# Computed substitutions in an antibody Fv facing a bacterial carbonic anhydrase

## The target and its site

The target was a carbonic anhydrase from the bacterium Corallococcus, and the sequence shown may be only one domain of it. Carbonic anhydrases interconvert carbon dioxide and bicarbonate. The binder was an antibody Fv, made of a heavy-chain variable domain (VH) and a light-chain variable domain (VL). Residues are numbered sequentially along each chain as shown, not by an antibody numbering scheme.

Target sequence: MGRLWDYSSTHSRLAIEWNVQGERPAYLVLLGCSDIRMPTVWVAESPCVRAEGEGFVFTDKDVQIVFMYEFQFREDYHR

Starting binder: VH: EVQLVQSGAEVKKPGDSLKISCKGSGYTFTNRWIGWVRQKPGKGLEWMGIISPESGRTRYSPSSLGQVSISVDKSISTAYLQWSSLKASDTAMYYCARTEVILLGYRLHAYMDYWGQGTLVTVSS VL: QSVLTQPPSVSAAPGQKVTISCSGSNSNYEKRFFSWYQQLPETAPKLLIYENNKRPSGIPDRFSGSKSGTSATLGITGLQTGDEADYYCGTNNYRSPDIVFGTGTKVTVL

Modelled complex:
Amino acid sequence: MGRLWDYSSTHSRLAIEWNVQGERPAYLVLLGCSDIRMPTVWVAESPCVRAEGEGFVFTDKDVQIVFMYEFQFREDYHR
Amino acid sequence: EVQLVQSGAEVKKPGDSLKISCKGSGYTFTNRWIGWVRQKPGKGLEWMGIISPESGRTRYSPSSLGQVSISVDKSISTAYLQWSSLKASDTAMYYCARTEVILLGYRLHAYMDYWGQGTLVTVSS
Amino acid sequence: QSVLTQPPSVSAAPGQKVTISCSGSNSNYEKRFFSWYQQLPETAPKLLIYENNKRPSGIPDRFSGSKSGTSATLGITGLQTGDEADYYCGTNNYRSPDIVFGTGTKVTVL
């Protein structure tokens, strides 16, 4: 299960919450987002982050987020 | 072409301080992590830690935590490894390496795709 | 305890195949991705394999990687004298970028 957790337009920062079966929620924080195509909640199938050009692309089926700087995988995230 | 160029060899005494450098070029420096790897004479590779040049966030191996400091000056595309007080056991080759961090499903994969040439640090009593 | 065990050495004649194992004792290694590095004498390591079995550009296809359970394997076919080097596997906890290297394997070409 993927969910929009937090978004800061001032910092172009997007946080996604993940609920993995049998594990605690985890958070993916994307820095420098420029093209965000996502619902607020979706069923995660094959989420990926790969380098593309100078930046990165997050994908999961029809979800696509382009970001420039980095991503952080975190076991906790406070808004 | 991606290049990581490290500072020159160092000969030091126990108790000396030292700061060695790693300058990245051929890519956007702030968009990739920089890791540090130690190789003691005749031994294997030992991961020491990693830094995000964009945020300055660091992570250290258990053996490196509290023993060295990893830092970055992103204005000159340079990462640093620093000791406040060297020991003879710090004698080693030190590599910096660009670290690609990707996500595949729910799992991180980190790997070092480009390496500096190494900095030999010799600490003799 | 995160220990990645490799054989200390392997050897073969030119043209032959060698394989190098990388074994973890912790069940968490089943979920991890592996990379492999070549260190030629007196040089920095170079990435050979990432994502268990992918080659970066410029790495010939006689280098191959595979993973089964908690173990990863590097294969080198058509062995050449220029392949004489130390080889290291690497992996990370699937929730952190912290890399652990294997103990290393010296490949000798006879």

The site on the target combined a greasy strand surface with a charged rim. W18, L28, V49, F71 and F73 supplied hydrophobic area, with P47 in a neighbouring loop. The acids E23, E54 and E70 and the base R50 supplied charge, while F56, M68 and Y69 lay among the residues facing the heavy chain. In the starting model, CDR-H3 of VH covered much of the greasy surface, CDR-H1 and CDR-H2 faced E54, F56, Y69 and E70, and VL met E23, R50 and F73.

Structures and binding outcomes alike were computed, not measured, and any of them could be mistaken. Each design was compared with the template, meaning the best design up to that point.

## CDR-H1 near F56, and the VL edge at E23

The first design carried a single substitution in CDR-H1 of VH, R32L. With it, the binder was probably weaker than the template, by prediction, so R32 was kept. In the template, R32 packed against the target's F56; the model could not place L32 with confidence. Leucine is greasy enough to suit a phenylalanine, so the loss of arginine's positive charge may have mattered more than the loss of packing.

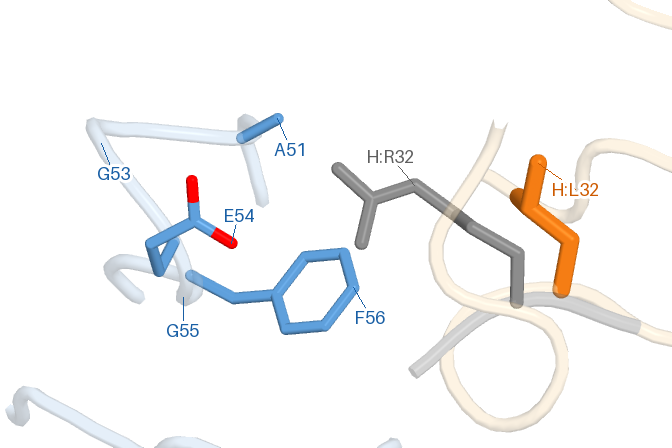
In this close-up of VH R32L, the old side chain is gray, the new one orange, and the target's A51, G53, E54, G55 and F56 are blue. Each close-up shows one of several predicted models, with close polar atoms joined by dashes; the text counts only contacts that most of the models share.

The next design paired two CDR-H1 substitutions in VH, T28I and R32Y. The predicted binding call for the pair was a loss, and the template did not change. T28 had hydrogen-bonded to the target's E54 through both its backbone and its side chain, and R32 had packed on F56. Neither replacement settled into a reliable position. Isoleucine's side chain cannot form a hydrogen bond, which may have hurt, but the two changes were not separated.

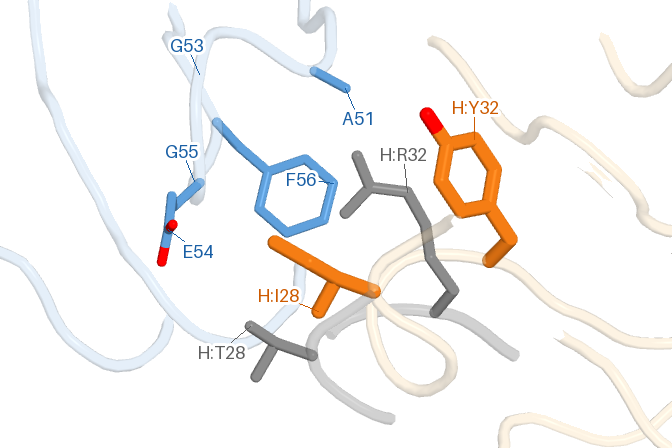
Close-up of VH R32Y and T28I with the target's A51, G53, E54, G55 and F56.

Attention then moved to CDR-L3 of VL, with the substitution R95I. When it was modeled, the complex with the target was predicted to be essentially unaffected, and R95 stayed in the template. R95 had formed a salt bridge with the target's E23 and packed on F73, whereas I95 made only slight contact with F73. The contacts alone would have suggested a cost, and they do not explain why none was predicted.

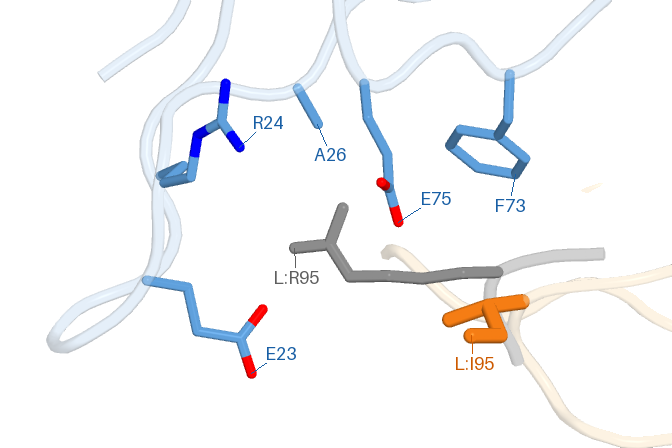
Close-up of VL R95I with the target's E23, R24, A26, F73 and E75.

Another design returned to CDR-H1 of VH with R32F alone. Carrying it, the binder was expected to be weaker than the template, which was retained. The arginine's packing on the target's F56 gave way to a phenylalanine with no dependable placement. An aromatic ring could in principle stack on F56, so the result again fits a need for positive charge, although no salt bridge from R32 was seen.

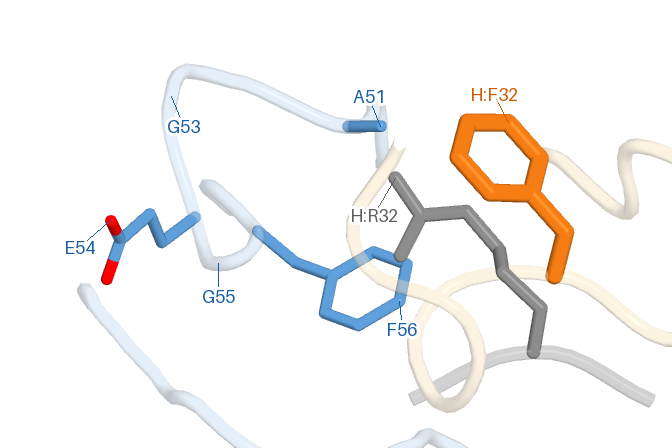
Close-up of VH R32F with the target's A51, G53, E54, G55 and F56.

The following design joined R32V in CDR-H1 with S52N in CDR-H2, both in VH. The binding call for this pair was a predicted loss, and neither substitution was kept. Before the change, R32 packed on the target's F56 and S52 hydrogen-bonded to E70. Afterwards, the positions of both new side chains were uncertain. Valine lacks arginine's charge and reach, but asparagine may have contributed to the loss as well.

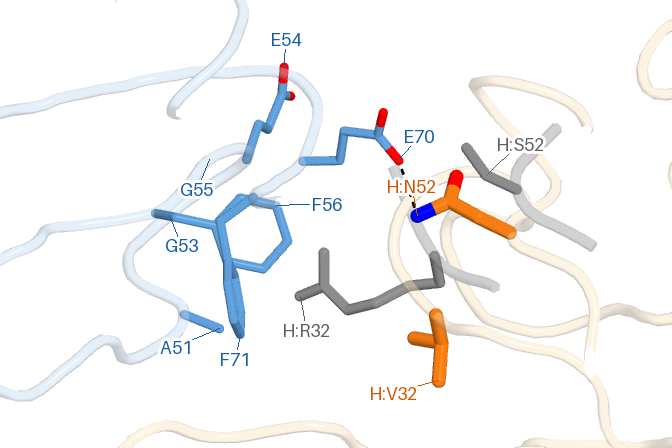
Close-up of VH R32V and S52N with the target's A51, G53, E54, G55, F56, E70 and F71.

## CDR-H2 over Y69, CDR-L2 at R50, and the CDR-H3 loop

In CDR-H2 of VH, one design carried E54Y. When this substitution was modeled, the complex with the target was predicted to be stabilized, and Y54 became part of the template. The binder's E54 had packed only on the target's Y69; Y54 packed on L31, Y69 and E70. A large aromatic side chain probably suited this mostly hydrophobic patch better than a small, negatively charged one.

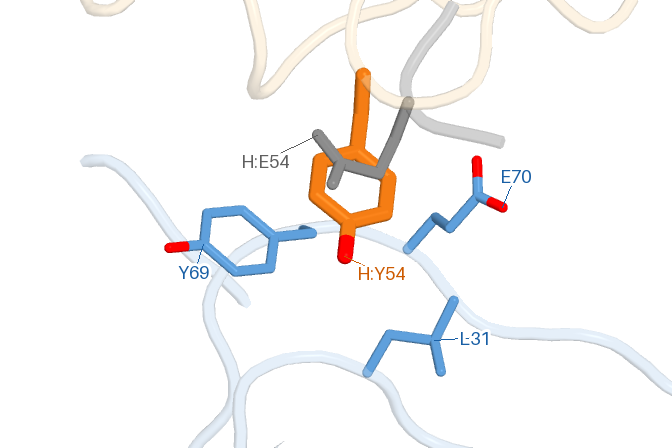
Close-up of VH E54Y with the target's L31, Y69 and E70.

A design in CDR-L2 of VL tested K54E. The binder was probably no different from the template in predicted strength, and K54 remained. The lysine had sat close to the target's R50, which carries the same charge. Glutamate removed that clash of charges but formed no lasting contact of its own, which may be why nothing was gained.

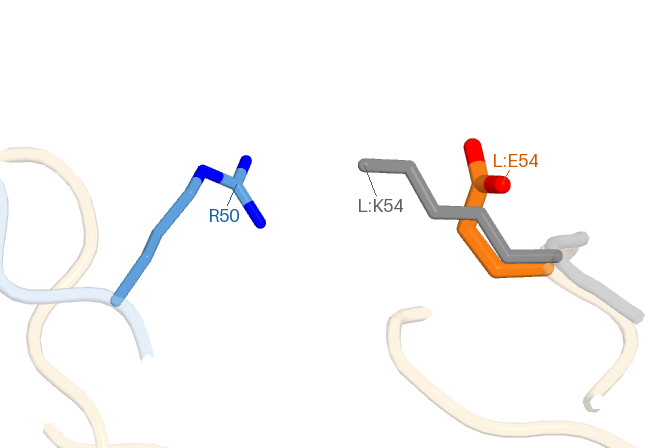
Close-up of VL K54E with the target's R50.

Two neighbours in CDR-H3 of VH were then changed together, L103H and L104I. For this pair the binding call was a predicted loss, and both leucines were retained. L103 had packed on the target's L28, V49 and F71. H103 kept the backbone-to-backbone hydrogen bond with V49 and packed on W18, V49, F71 and F73, but lost L28. I104 packed on R50, which L104 had only grazed. Histidine's polarity may suit this greasy surface poorly, though the design could not show which substitution was responsible.

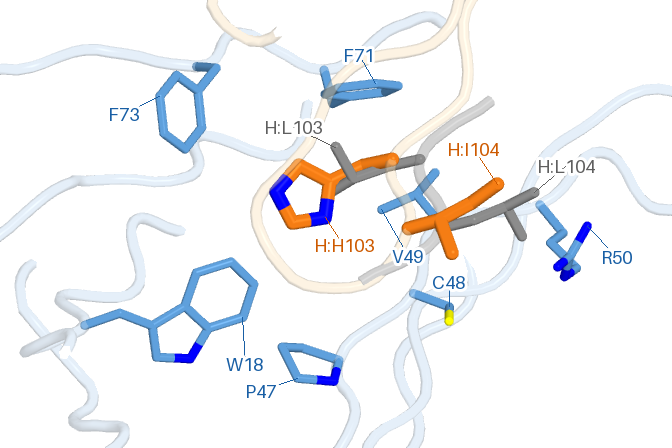
Close-up of VH L103H and L104I with the target's W18, P47, C48, V49, R50, F71 and F73.

The next VH design combined R32I in CDR-H1 with G105S in CDR-H3. When the two were modeled, the complex was predicted to be destabilized, and the template stood. I32 made no stable contact with the target, while S105 preserved the glycine's backbone-to-backbone hydrogen bond with P47. Nearby, N31 gained packing on F56 and L103 gained C48 and F73, but L103 lost F71 and T28 lost its hydrogen bond to E54. Losing arginine's charge at position 32 could account for the result, but serine's share is unknown.

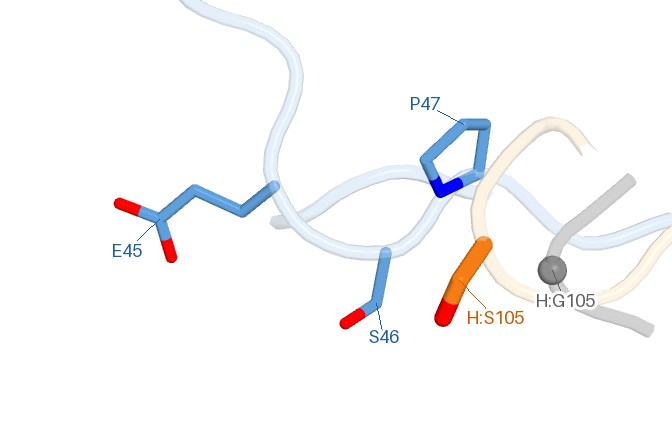
Close-up of VH G105S with the target's E45, S46 and P47.

Another VH pair placed Y27W in CDR-H1 and Y54F in CDR-H2. Carrying both, the binder was predicted to be about as strong as the template, which kept its two tyrosines. Y27 had only brushed the target's E54, and W27 held no steady contact. F54 packed on the same L31, Y69 and E70 as Y54 had. This suggests that the aromatic ring mattered more than the tyrosine's hydroxyl, unless the two substitutions offset each other.

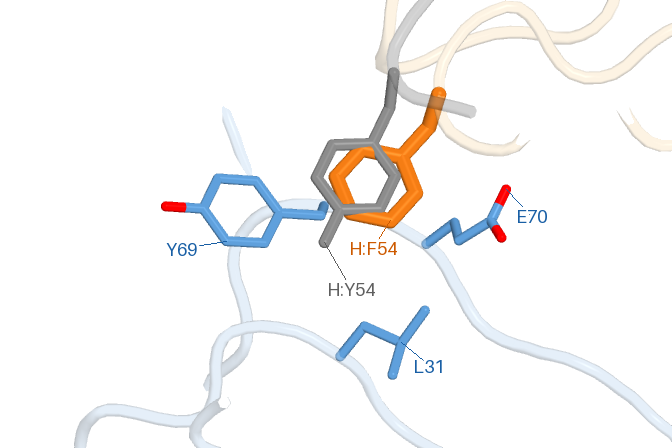
Close-up of VH Y54F with the target's L31, Y69 and E70.

## CDR-H1 at E54, and CDR-H3 at P47

The design that followed carried Y27R in CDR-H1 and Y106F in CDR-H3, both in VH. The binding call for the pair was a predicted gain, and both entered the template. R27 packed on the target's E54 and formed a salt bridge with it, where Y27 had made only a glancing contact. F106 kept the packing on W18 and P47 but lost F73. T30 and N31 newly packed on E54, and N31 hydrogen-bonded to the backbone of G53, while T28 lost its hydrogen bond to E54 and R32 its packing on F56. The new pairing of opposite charges is a likely contributor, but the two substitutions were not tested apart.

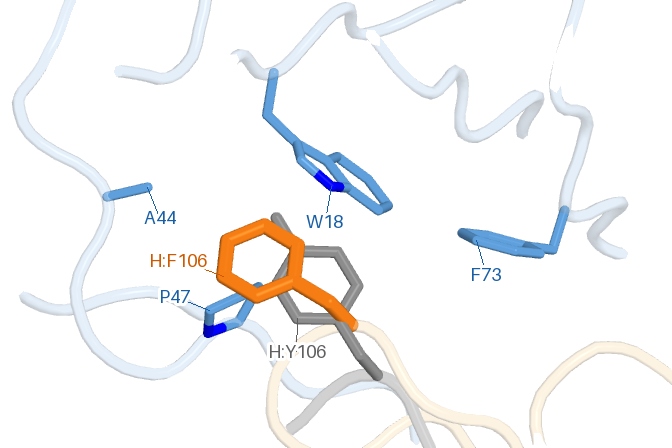
Close-up of VH Y106F with the target's W18, A44, P47 and F73.

Next came T30Y in CDR-H1 with L104M in CDR-H3, again in VH. When this pair was modeled, the complex was predicted to be neither better nor worse, so the template kept T30 and L104. Y30 packed on the target's Y69 instead of E54, and M104 grazed the same P47, C48 and R50 as the leucine. N31 moved its contacts from G53, E54 and G55 to M68 and Y69, and R32 regained F56. The exchange of contacts appeared roughly even.

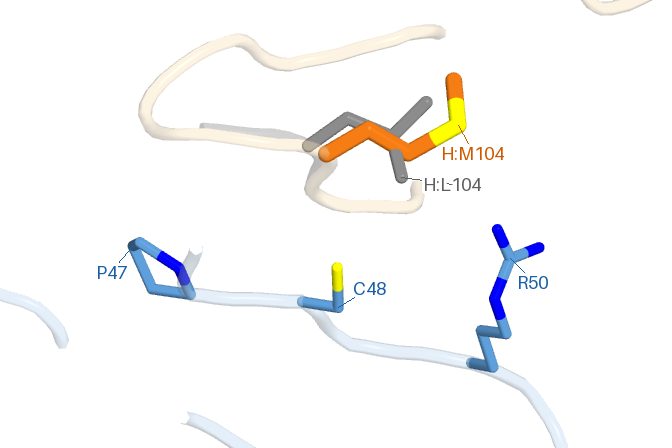
Close-up of VH L104M with the target's P47, C48 and R50.

One CDR-H3 design in VH carried F106G alone. With it, the binder was probably stronger than the template, by prediction, and G106 was carried forward. F106 had packed on the target's W18 and P47; G106 gave up that packing and formed a backbone-to-backbone hydrogen bond with P47. N31 moved from G53 and E54 to M68 and Y69, and R32 again packed on F56. The smallest residue may have let the loop's backbone meet P47, a benefit that seems to have outweighed the lost ring.

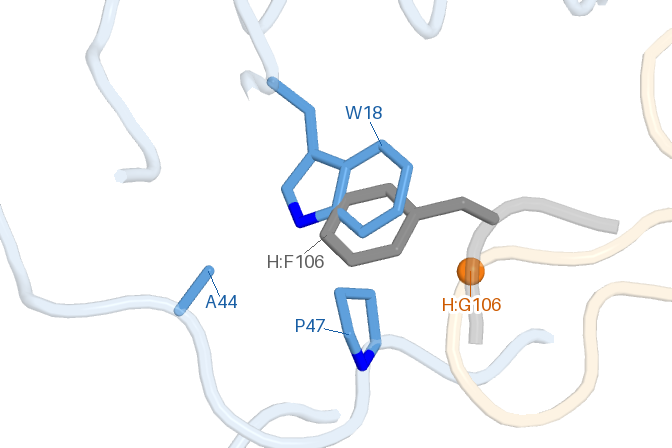
Close-up of VH F106G with the target's W18, A44 and P47.

Elsewhere in CDR-H3 of VH, a design tested I102L. The binding call was no predicted change, and I102 stayed. The isoleucine had lightly touched the target's V49, R50 and F71, and the leucine lightly touched V49 and F71. Swapping two greasy side chains of equal size at such a marginal contact would be expected to matter little.

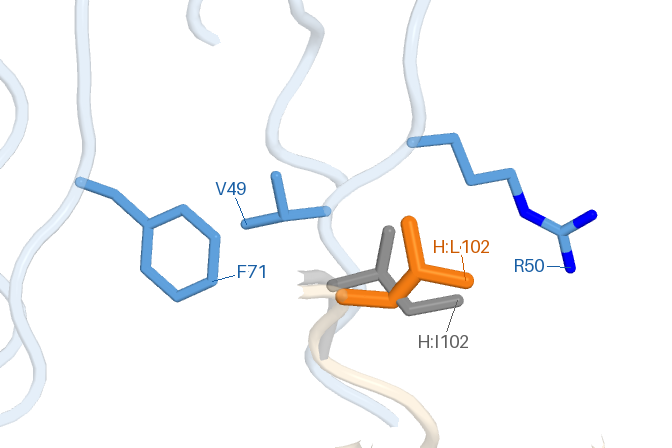
Close-up of VH I102L with the target's V49, R50 and F71.

## CDR-H2 at Y69 and E70, the CDR-H3 loop, and VL at E23

Another VH design joined R27G in CDR-H1 with Y54K in CDR-H2. When they were modeled together, the complex was predicted to be destabilized, and R27 and Y54 were kept. G27 lost the packing and salt bridge with the target's E54. K54 hydrogen-bonded to the backbones of E54, M68 and Y69 and still packed on Y69, but no longer on L31. N31 also exchanged contacts at M68 and Y69 for others at G53, E54 and G55. Losing the charge pair at 27 and the aromatic ring at 54 could each have contributed; the design did not divide the blame.

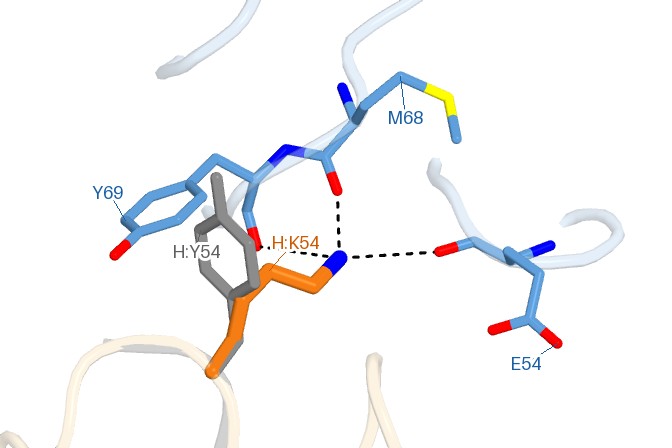
Close-up of VH Y54K, with the old binder laid onto the new pose, and the target's E54, M68 and Y69.

A single CDR-H3 substitution in VH, R107Y, came next. Carrying it, the binder was predicted to be stronger than the template, and Y107 was adopted. Neither the arginine nor the tyrosine held a steady contact with the target. The one recorded gain was elsewhere, where VH R57 packed on the target's R74. Such a contact between like charges is not an obvious source of improvement, so the cause remains open.

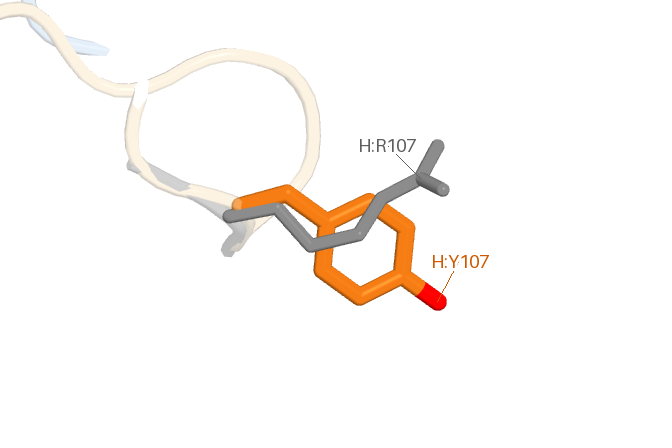
Close-up of VH R107Y, with no target residue close enough to be drawn.

In CDR-H2 of VH, a design carried S52R. The binding call was a large predicted loss, and S52 was retained. The serine had hydrogen-bonded to the target's E70. R52 packed on E70, formed a salt bridge with it and hydrogen-bonded to the backbone of Y69. Around it, however, W33 lost its packing on E70, Y54 lost L31, and S55 lost its backbone hydrogen bond to E70. The bulk of arginine probably disturbed these neighbours at a greater cost than its new charge pair could repay.

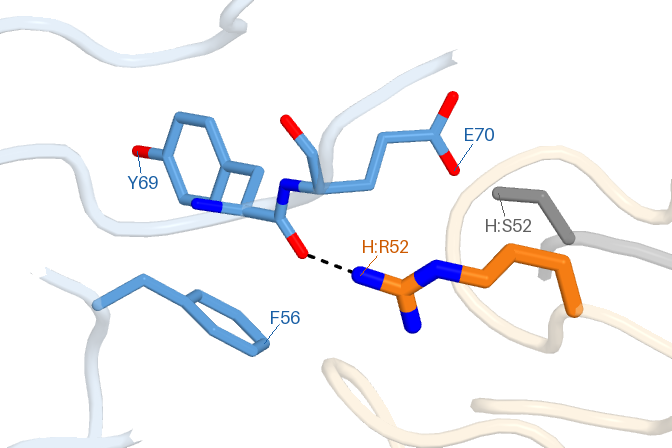
Close-up of VH S52R with the target's F56, Y69 and E70.

A further design combined L108M in CDR-H3 of VH with Y94R in CDR-L3 of VL. When the pair was modeled, the complex was predicted to be destabilized, and the template was unchanged. M108 packed on the same F71 and F73 of the target as L108 had. R94 replaced the tyrosine's hydrogen bond and packing at E23 with a salt bridge. In VH, N31 lost M68 and Y69, and R32 lost F56. Charge alone may not have replaced what Y94 offered, but the methionine cannot be cleared.

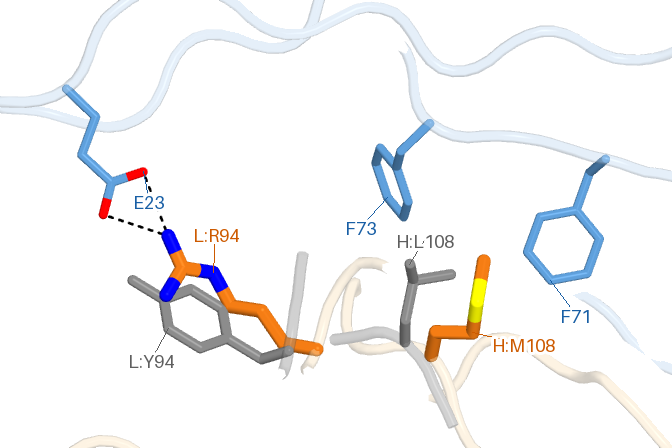
Close-up of VH L108M and VL Y94R with the target's E23, F71 and F73.

## The final interface

The best design overall was the one that added R107Y. It differed from the starting binder by four VH substitutions, Y27R, E54Y, Y106G and R107Y, and was predicted to bind far better than the start.

Final binder: VH: EVQLVQSGAEVKKPGDSLKISCKGSGRTFTNRWIGWVRQKPGKGLEWMGIISPYSGRTRYSPSSLGQVSISVDKSISTAYLQWSSLKASDTAMYYCARTEVILLGGYLHAYMDYWGQGTLVTVSS VL: QSVLTQPPSVSAAPGQKVTISCSGSNSNYEKRFFSWYQQLPETAPKLLIYENNKRPSGIPDRFSGSKSGTSATLGITGLQTGDEADYYCGTNNYRSPDIVFGTGTKVTVL

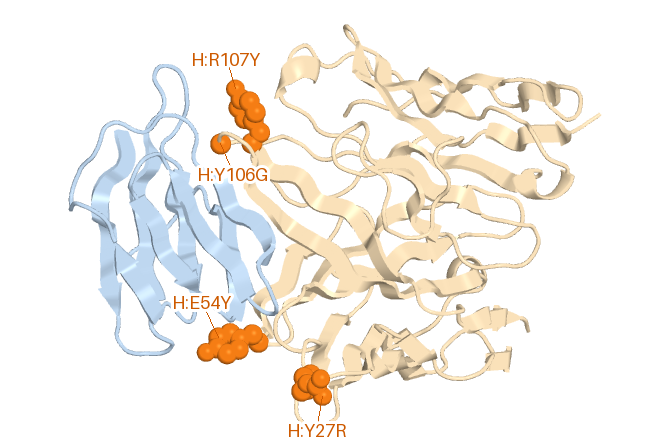
The whole final complex, with the target pale blue, the binder pale orange, and the side chains that differ from the start shown as orange spheres.

## What this target wants from a binder

The predictions favored a greasy CDR-H3 center on the target's strands. In VH, L103 covered L28, V49, F71 and F73, and L108 covered F71 and F73. Histidine at 103 and methionine at 108 appeared only in losing pairs, so the case for leucine there is suggestive. Positions 102 and 104 seemed more tolerant of greasy exchanges. Glycine at 106 was favored over phenylalanine, with a backbone link to P47 in place of a ring. Tyrosine at 107 was also favored over arginine, for reasons the contacts did not reveal.

On the CDR-H1 side, arginine was the safest choice at VH 32. Leucine and phenylalanine failed alone, and tyrosine, valine and isoleucine failed in pairs. Arginine at 27 appeared useful opposite the target's E54, although every design at that position also changed another residue.

In CDR-H2, position 54 called for a large aromatic side chain over L31 and Y69. Tyrosine clearly beat glutamate, phenylalanine seemed equivalent within a pair, and lysine appeared in a losing one. Position 52 was best left as a small serine beside E70. Arginine there was costly despite its salt bridge, and asparagine belonged to a losing pair.

VL looked more forgiving at R95 and K54, where single substitutions changed little, while Y94 at E23 was best left alone until tested by itself. The broad caution is that a new salt bridge was no guarantee of a better prediction: it was worth seeking only where it left neighbouring contacts intact.